# Substitutions in a nanobody designed against HupH

The target is the hydrogenase expression protein HupH from Pseudomonadota.

Target sequence: MVKLRIISPHYTEESTEVEDLKTYIRLFKKDGLDISHTAIETGPASIECELDQALATPGTIREVARAANEGIDVAVVACFGDPGVAASREVVRIPVLGPGQTSMYVASLLGHKFSVVTVVETVRPLIENLARQAAIIDKLASIRVINIPVMELGADVAVLNDALAREAAAAVREDHADAIVLGCTGFLGSAEAVTAKLASQDIRVPVIDPLPATIAIARALSELGLTHGPHAYRCDPDKPTRGYDTLIDTLRR

Starting nanobody, numbered sequentially along the chain: QVQLQESGGGLVQAGGSLRLSCAASGSNFRILFAGWYRQAPGKEREQVAGIMSSGITEYADSVKGRFTISRDNDTVYLQMNSLKPEDTAVYYCAALVFNLESWPWYSFYWGQGTQVTVSS

A model of the two together, with the target as the first chain:
């Protein structure tokens, strides 16, 4: 039994993304995987820019630390920007994964080049920087946007899936992508519909839903007894910090 | 190899109901996405409804609230209520299927179609 914690790095718990996530969790409980979910208490409503990413990070680190303190085996941060993932690895010994890095590595196993389809233009720099940090930028064919803000994704699933498929098709035809990454965890559950819409146009490429892909990899790391290397992922536990008492108290437990 | 067979079409008066079924047959396959599509005379084929392996569904605006897609193992259904003459079309089942015993492993299959006629 692998205990996996999904952490939403935004405070909006009544969004369609969270409801889809709860449904997804119910589907996976049967497979010897115990999935739990929490959201940060303080931070942005959604992550669509660098400022949102920064504001989400302290709360995300705290929730990862709490997960480790509670005996969770592996943590997944539910945002394609991977906020707080690298920092969290410095303060816990369990695997900590984000869907941005993980899904792009999965795409790189499947295609020569991949494209990311995401929400709005302000997310583009976040994805580019993530790809550079992961040393995968050379396999990124393009980043395309559907121009639907994160908090509006749940309004009409058919409109969302049509927009995703349109941009995915363009990525294959115009940008030469061999694989598509759905670059927002708010697209959870859309990969099959997008794949089908592409297939109806005679386009056959993998379409990666980043959160399911990340959960599968996280489970595998835990089952193999693997975690992050301790030489790069560490921090001085005694360095004075001002203004983050709740976080620091959580880290010292 | 996977085959899709539709049934349940026919003639119905406006306001009535029909239930379409789509049976998938073959060996060692899994349906990932299934959908119902329709094509009226002189018009382009359009997706009416879709259902993912997760159970999440999607519908065209023209049928929301009247049609319900569902699935049970290898059978996909379309419950059509409050039918209108504008719903008259040939209805096709289609599915994205995974099957390791065939190449390509992921294939999109179409059924033969079933006629639905809604009289005024």
């Amino acid at each position: 039994m692998v205990k996996l914690r999904i952490i939403s790095p935004h405070y909006t718990e009544e969004s369609t993304e969270v409801e889809d996530l709860k449904t997804y969790i119910r589907l996976f409980k049967k497979d010897g995987l115990d999935i739990s979910h929490t959201a940060i208490e303080t931070g942005p409503a959604s992550i669509e820019c660098e400022l949102d990413q920064a504001l989400a990070t302290p709360g995300t680190i705290r929730e990862v630390a709490r997960a480790a303190n509670e005996g969770i085996d592996v943590a997944v941060v539910a945002c394609f920007g991977d906020p707080g993932v690298a920092a969290s690895r410095e303060v816990v010994r369990i695997p900590v994964l984000g869907p941005g890095q993980t899904s792009m590595y999965v795409a790189s196993l499947l295609g020569h080049k991949f494209s990311v389809v995401t929400v709005v233009e302000t997310v583009r720099p976040l994805i580019e920087n993530l790809a550079r940090q992961a040393a995968i930028i050379d396999k990124l064919a393009s980043i395309r946007v559907i121009n639907i803000p994160v908090m509006e994704l749940g309004a009409d699933v058919a409109v969302l899936n049509d927009a995703l498929a349109r941009e995915a098709a363009a990525a294959v035809r115009e940008d030469h992508a061999d694989a598509i990454v759905l670059g927002c965890t708010g697209f959870l559950g859309s990969a099959e519909a997008v794949t089908a819409k592409l297939a109806s146009q005679d386009i056959r490429v993998p379409v990666i839903d980043p959160l399911p892909a990340t959960i599968a990899i996280a489970r595998a790391l835990s089952e193999l007894g693997l975690t992050h290397g301790p030489h790069a992922y560490r921090c001085d536990p005694d360095k004075p910090t001002r203004g983050y008492d709740t976080l620091i108290d959580t880290l010292r437990r | 190899q996977v085959q899709l067979q539709e049934s349940g079409g026919g003639l119905v008066q406006a306001g009535g109901s029909l239930r379409l079924s789509c049976a998938a047959s073959g060996s060692n396959f899994r349906i990932l996405f299934a959908g119902w599509y329709r094509q009226a005379p002189g018009k382009e084929r359009e997706q009416v409804a879709g259902i993912m392996s997760s159970g999440i569904t999607e519908y065209a605006d023209s049928v929301k609230g009247r049609f319900t897609i569902s699935r049970d193992n290898d059978t996909v259904y379309l419950q059509m209520n409050s039918l209108k003459p504008e719903d008259t079309a040939v209805y096709y089942c289609a599915a994205l299927v995974f099957n390791l015993e065939s190449w390509p492993w992921y294939s999109f299959y179409w059924g033969q179609g079933t006629q639905v006629t809604v009289s005024s």

All structures and changes in binding described here come from computation, not experiment.

## Phe33Tyr

Phe33, in the binder's CDR1, rests against Glu192, Ala193 and Ala196 on a target helix. The predicted effect of Phe33Tyr is a large improvement in binding over the starting design, and this variant becomes the parent, the best design so far, on which further substitutions are made.

Tyrosine keeps the same partners, and binder Glu58 gains contact with target Val157. Either ring can lie over the small alanine side chains. The hydroxyl may suit the polar surroundings, but it makes no identified hydrogen bond, and the contacts do not explain the size of the gain.

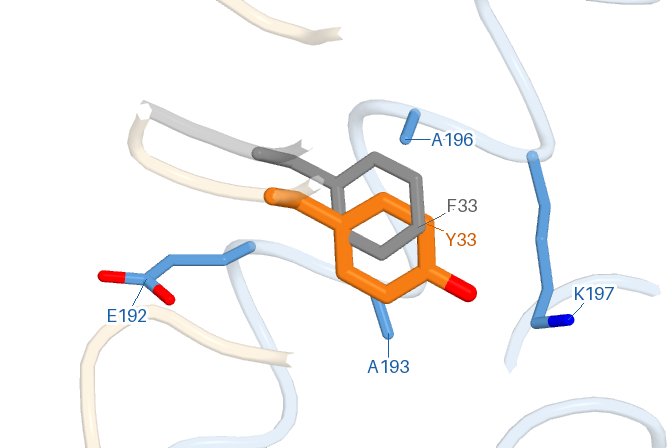
Phe33Tyr beside target Glu192, Ala193, Ala196 and Lys197, with the old side chain gray, the new one orange and target residues blue. Each close-up shows one of several predicted models, with close polar atoms joined by dashes; the text follows the consensus of the predictions, so the two can differ.

## Ser53Ala

Ser53, in CDR2, hydrogen-bonds to target Glu192 through both backbone and side chain. With Ser53Ala, predicted affinity falls below that of the parent, which is retained.

Alanine makes no lasting contact with the target. Binder Leu96 reaches Glu192, while binder Glu58 loses target Val157. The likely cost is the missing hydroxyl, since a methyl group cannot donate a hydrogen bond to a carboxylate.

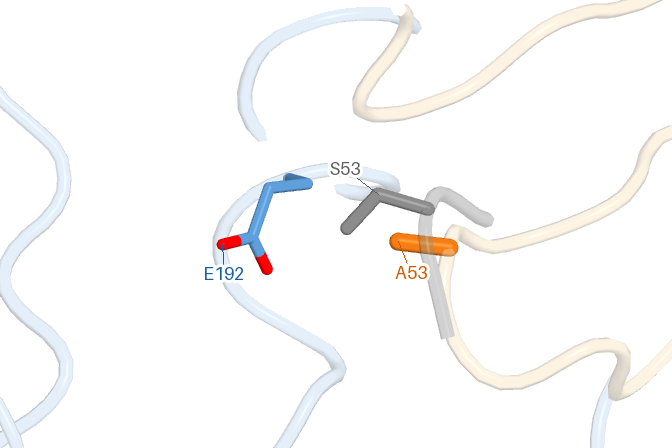
Ser53Ala beside target Glu192.

## Glu58Tyr

Glu58, also in CDR2, lies against target Val157, Ala158 and Asn161, hydrogen-bonds to Asn161 and forms a salt bridge with target Lys197. Glu58Tyr is expected to weaken binding greatly and is not kept.

The variant cannot be placed reliably on the target, so its contacts are unknown. A bulky, neutral ring cannot reproduce the salt bridge and probably fits poorly where the carboxylate links two target helices.

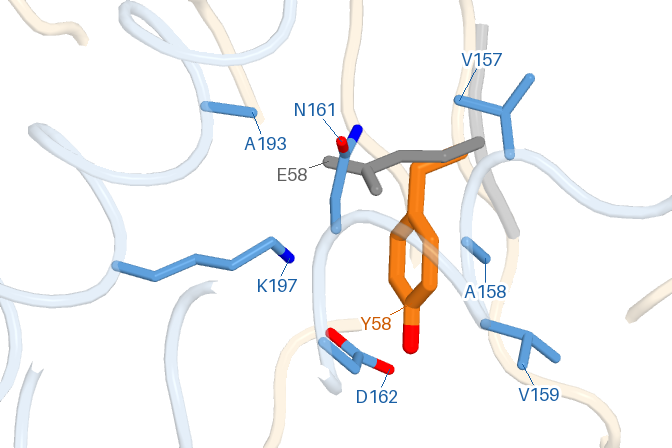
Glu58Tyr laid onto the parent's pose, near target Val157, Ala158, Asn161 and Lys197.

## Tyr59Phe/Phe108Trp

Tyr59 in CDR2 only grazes target Ala158, whereas Phe108 in CDR3 covers target Ala196, Ala199 and Ser200. Tyr59Phe/Phe108Trp is predicted to bind far more loosely than the parent and is set aside.

No dependable binding geometry emerges. The larger indole may crowd the helix surface that phenylalanine fits, although its effect cannot be separated from the loss of the Tyr59 hydroxyl.

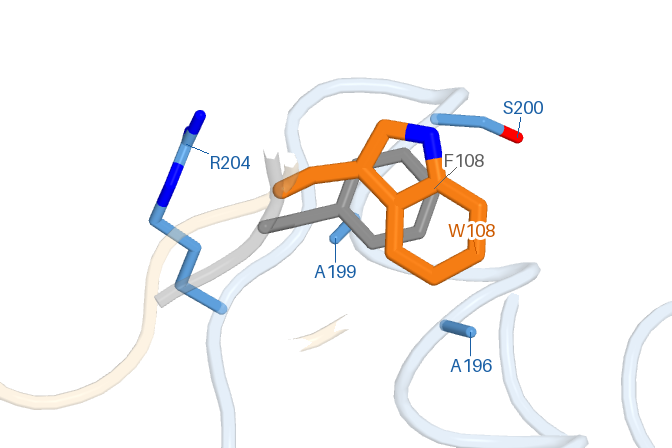
Phe108Trp beside target Ala196, Ala199, Ser200 and Arg204.

## Glu58Arg/Leu96Trp

Binder Glu58 engages target Asn161 and Lys197, while Leu96 in CDR3 sits against target Thr195 and Ala196. What Glu58Arg/Leu96Trp does to predicted binding is reduce it sharply, so the parent stands.

The position of the binder becomes uncertain. Arginine would bring a positive charge toward Lys197, and tryptophan may be too large for the leucine site. Either could account for the loss.

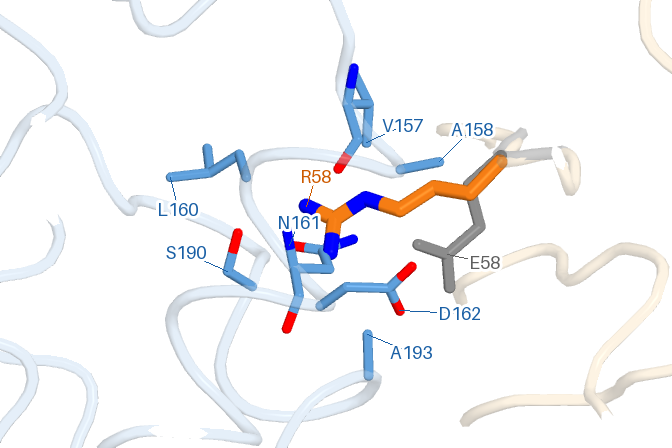
Glu58Arg laid onto the parent's pose, near target Val157, Ala158, Asn161 and Asp162.

## Leu32Asn/Tyr33Val

In CDR1, Leu32 touches target Glu192, and Tyr33 spans target Glu192, Ala193 and Ala196. For Leu32Asn/Tyr33Val, computed affinity is far below the parent's, and neither substitution is kept.

Asn32 adds a hydrogen bond to Glu192, and binder Tyr106 gains contacts with target Thr195 and Arg204. However, Val33 does not reach Ala193, and binder Glu58 loses its salt bridge with target Lys197. A short, branched side chain plausibly covers the helix less well than a ring, though the pair does not isolate this effect.

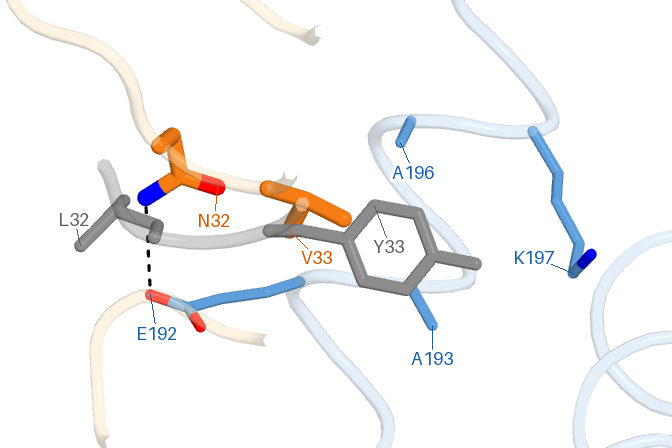
Leu32Asn/Tyr33Val beside target Glu192, Ala193, Ala196 and Lys197.

## Leu32Asn/Ser102Pro

Binder Leu32 contacts target Glu192, while Ser102 in CDR3 has no persistent target partner. Leu32Asn/Ser102Pro is expected to improve binding and becomes the parent.

Asn32 only brushes Glu192, and Pro102 has no steady contact. Elsewhere, framework Tyr37 meets target Ser200, binder Leu96 reaches Glu192, and binder Glu58 loses target Val157. Proline may restrain the loop, but the contacts give no clear explanation and neither substitution can take sole credit. Asn32 is evidently tolerated here, which points to Val33 as the likelier liability in the preceding variant.

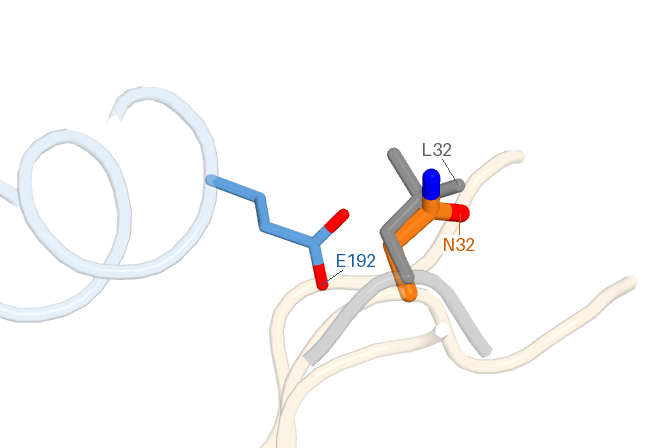
Leu32Asn beside target Glu192.

## Tyr33Asn/Glu58Arg

Binder Tyr33 covers the target helix from Glu192 to Ala196, and binder Glu58 contacts target Ala158, Asn161 and Lys197. Tyr33Asn/Glu58Arg is modelled as a much looser binder than the parent and is discarded.

No credible pose is obtained. The variant removes an aromatic surface and reverses the charge facing Lys197, both plausible liabilities whose shares cannot be resolved.

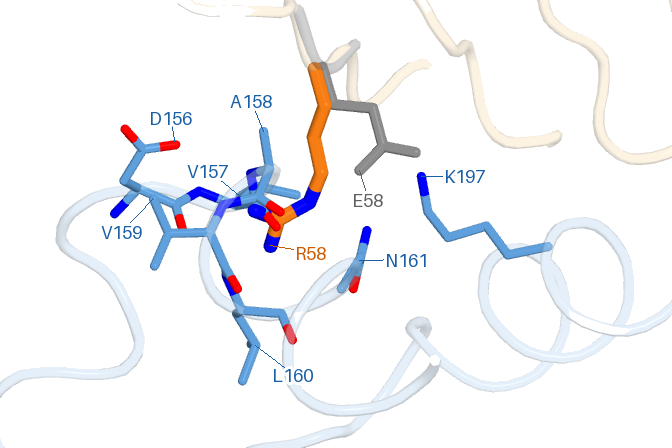
Glu58Arg laid onto the parent's pose, near target Val157, Ala158, Asn161 and Lys197.

## Met52His/Phe108Met

Met52 in CDR2 lightly touches target Val157, Asn161, Gly189, Glu192 and Ala193. Binder Phe108 lies over target Ala196, Ala199 and Ser200. The modelled effect of Met52His/Phe108Met is a large reduction in binding, leaving the parent unchanged.

The complex is too uncertain to assign contacts. Histidine is more rigid and polar than methionine and may fit poorly between the helices, while Met108 lacks the flat face of phenylalanine. Either change could be responsible.

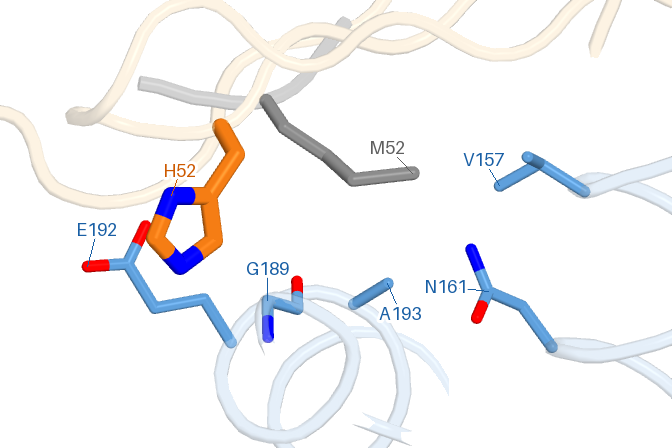
Met52His among target Val157, Asn161, Gly189, Glu192 and Ala193.

## Asn32Ala/Trp105Tyr

Binder Asn32 makes marginal contact with target Glu192, and Trp105 in CDR3 has no stable contact. With Asn32Ala/Trp105Tyr, predicted affinity rises above the parent's, and both substitutions are carried forward.

Ala32 settles against Glu192, while Tyr105 also lacks a steady partner. Binder Arg30 now forms a salt bridge with Glu192, binder Tyr106 hydrogen-bonds to it, and binder Leu96 gains target Ala196. An unfavorable approach of framework Asp61 to target Asp156 disappears. In exchange, Glu192 loses its contact with binder Tyr33 and its backbone hydrogen bond from binder Ser53. Better pairing of charges may underlie the gain, which belongs to the two substitutions jointly.

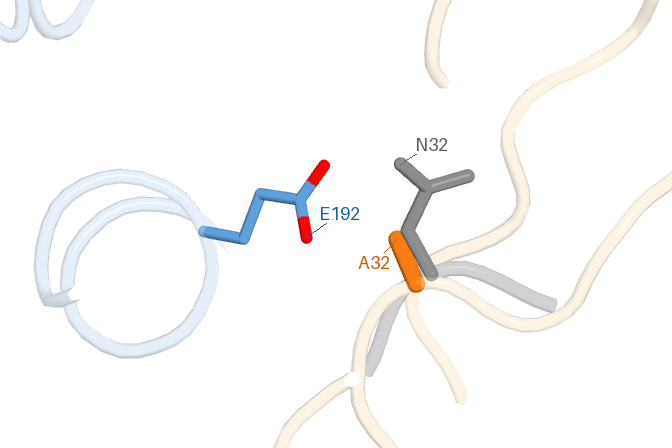
Asn32Ala beside target Glu192.

## Ala32Leu/Tyr106Gln

Ala32 in CDR1 and Tyr106 in CDR3 both lie against target Glu192, the tyrosine also forming a hydrogen bond. Ala32Leu/Tyr106Gln is expected to leave binding essentially as it is, so the parent is retained.

Leu32 keeps the Glu192 contact, whereas Gln106 merely skims target Thr195. Binder Arg30 loses its salt bridge and binder Leu96 loses target Ala196, but the Tyr33 contact and Ser53 backbone bond to Glu192 return. The binder seems able to hold this glutamate in alternative ways of similar value.

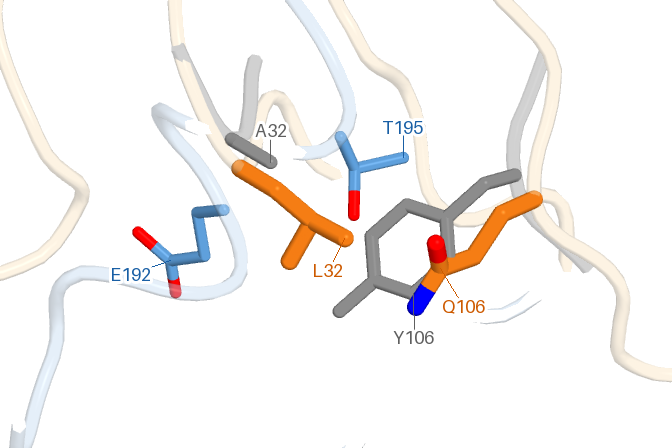
Ala32Leu/Tyr106Gln beside target Glu192 and Thr195.

## Arg30Asn/Glu58Asp

Arg30 in CDR1 pairs with target Glu192, while binder Glu58 touches target Ala158 and bonds to Asn161 and Lys197. Arg30Asn/Glu58Asp is predicted to bind more loosely than the parent and is not adopted.

Asn30 has no lasting contact. Asp58 preserves the Lys197 salt bridge but loses the Asn161 hydrogen bond and sits near the like charge of target Asp162. The bond from binder Ser53 to Glu192 and the salt bridge from framework Lys64 to target Asp156 also disappear. Reach, as well as charge, appears to matter at position 58, although Arg30Asn may contribute to the loss.

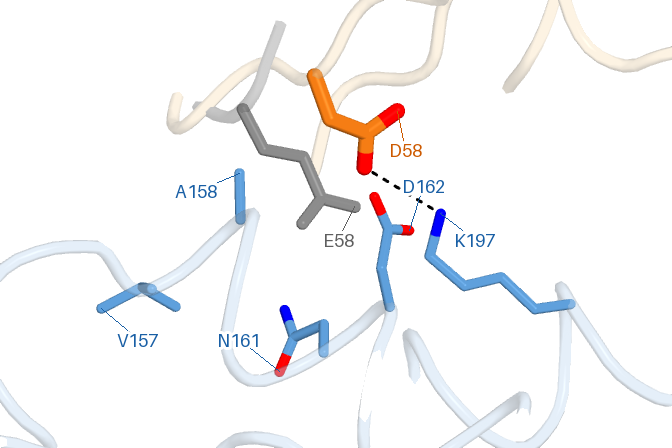
Glu58Asp beside target Ala158, Asn161, Asp162 and Lys197.

## Leu96Phe

Leu96 in CDR3 nestles against target Glu192, Thr195 and Ala196. What Leu96Phe does to computed binding is reduce it, and leucine stays.

Phenylalanine retains Thr195 and Ala196 but not Glu192, which also loses its interactions with binder Arg30 and Ala32 and its hydrogen bond with Tyr106. The Ser53 backbone bond returns, but binder Asp61 again approaches target Asp156. The larger ring probably shifts the binder, consistent with the poor prediction for the variant containing Trp96.

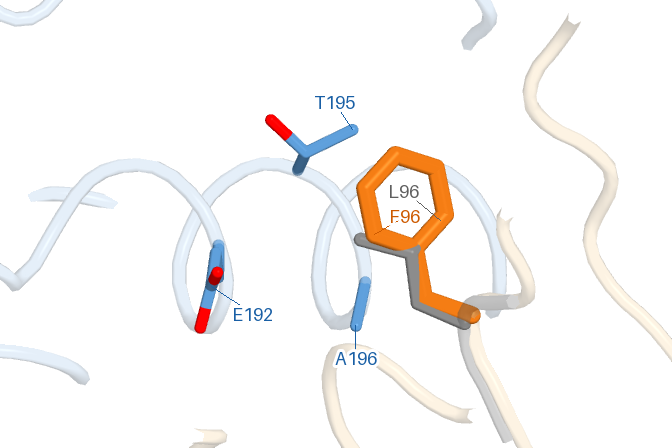
Leu96Phe beside target Glu192, Thr195 and Ala196.

## Tyr33Ala

In the current parent, binder Tyr33 rests against target Ala193 and Ala196. With Tyr33Ala alone, predicted affinity drops steeply, and the parent is kept.

The binder no longer adopts a well-defined pose. This substitution isolates the importance of the side chain: a methyl group presumably cannot fill the space above the target's alanines.

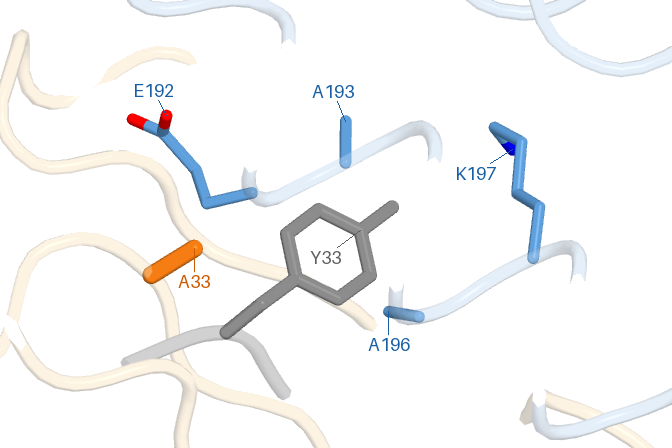
Tyr33Ala beside target Glu192, Ala193, Ala196 and Lys197.

## Tyr33Met/Phe108Val

Binder Tyr33 and Phe108 both touch target Ala196, with the former extending to Ala193 and the latter to Ala199 and Ser200. Tyr33Met/Phe108Val is expected to weaken binding severely and is not carried forward.

No trustworthy arrangement is found. Both replacements are hydrophobic, suggesting that hydrophobicity without the shape of a ring is insufficient at one or both positions.

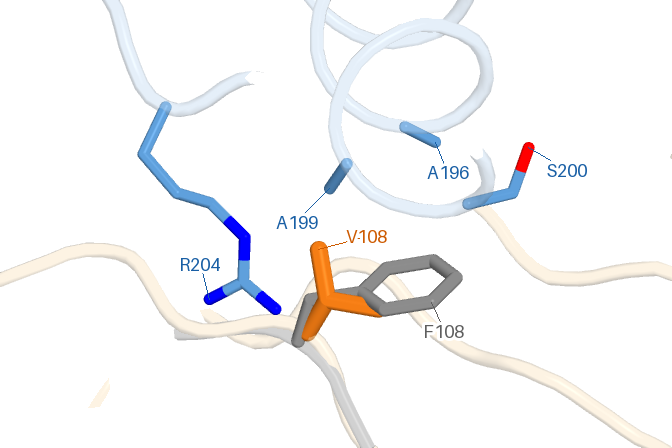
Phe108Val laid onto the parent's pose, near target Ala196, Ala199, Ser200 and Arg204.

## Arg30Lys/Phe108Leu

Binder Arg30 forms a salt bridge with target Glu192, and binder Phe108 covers target Ala196, Ala199 and Ser200. Arg30Lys/Phe108Leu is computed to be a looser binder than the parent, which remains in place.

Lys30 makes no steady contact despite its charge, and Leu108 keeps Ala199 and Ser200 but misses Ala196. Binder Tyr106 leaves Glu192, while the Tyr33 contact and Ser53 backbone bond return and binder Glu58 regains target Val157. Because similar exchanges around Glu192 accompany the neutral Ala32Leu/Tyr106Gln variant, reduced coverage by Leu108 is a plausible, though unisolated, cause.

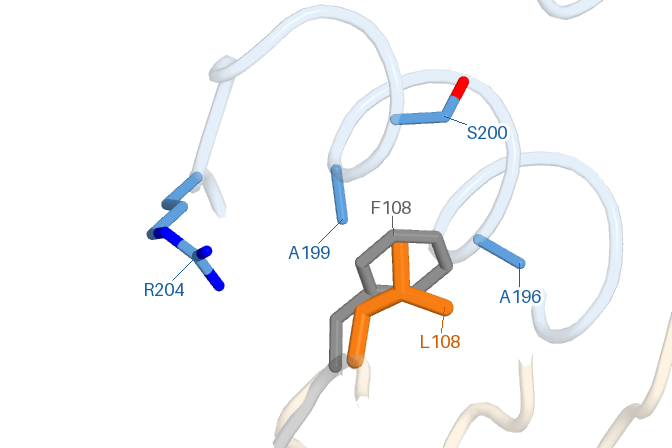
Phe108Leu beside target Ala196, Ala199, Ser200 and Arg204.

## The resulting design and the requirements of the target

The best design carries Leu32Ala/Phe33Tyr/Ser102Pro/Trp105Tyr relative to the start. It is predicted to bind far better, with a confidently modelled interface.

Final sequence: QVQLQESGGGLVQAGGSLRLSCAASGSNFRIAYAGWYRQAPGKEREQVAGIMSSGITEYADSVKGRFTISRDNDTVYLQMNSLKPEDTAVYYCAALVFNLEPWPYYSFYWGQGTQVTVSS

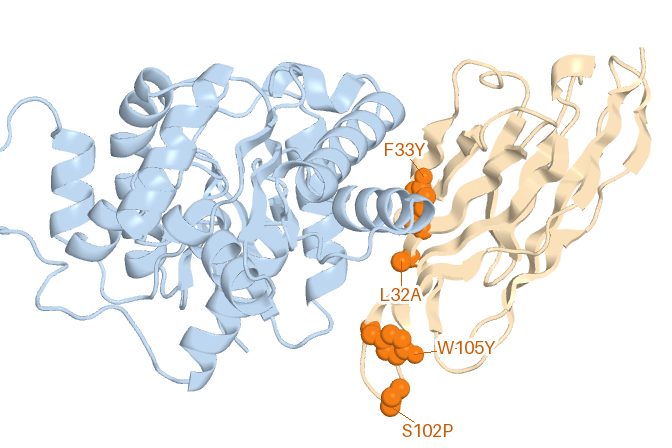
The whole final complex, with the target pale blue, the binder pale orange and the side chains that differ from the start as orange spheres.

The predictions favor well-fitted nonpolar side chains over the target helix bearing Ala193, Thr195, Ala196, Ala199 and Ser200. Binder position 33 needs an aromatic ring, preferably tyrosine, and position 96 suits leucine. Phenylalanine appears best at 108, although every alternative is tested alongside another substitution. Framework Tyr37 and Trp110 complete the contact with target Ser200.

Around this surface, the predictions favor complementary polar groups. Binder Glu58 has the charge and length to join target Asn161 and Lys197, supported by framework Gln47 at Lys197 and Lys64 at target Asp156. Target Glu192 is best served by a hydroxyl at binder position 53, while its bonds to binder Arg30 and Tyr106 seem more exchangeable. Position 32 tolerates several side chains, and any benefit from Pro102 or Tyr105 is presumably indirect.

The changes to avoid, on these predictions, are removing the ring at 33 or the hydroxyl at 53, enlarging 96, replacing Phe108, and making 58 bulky, positive or shorter.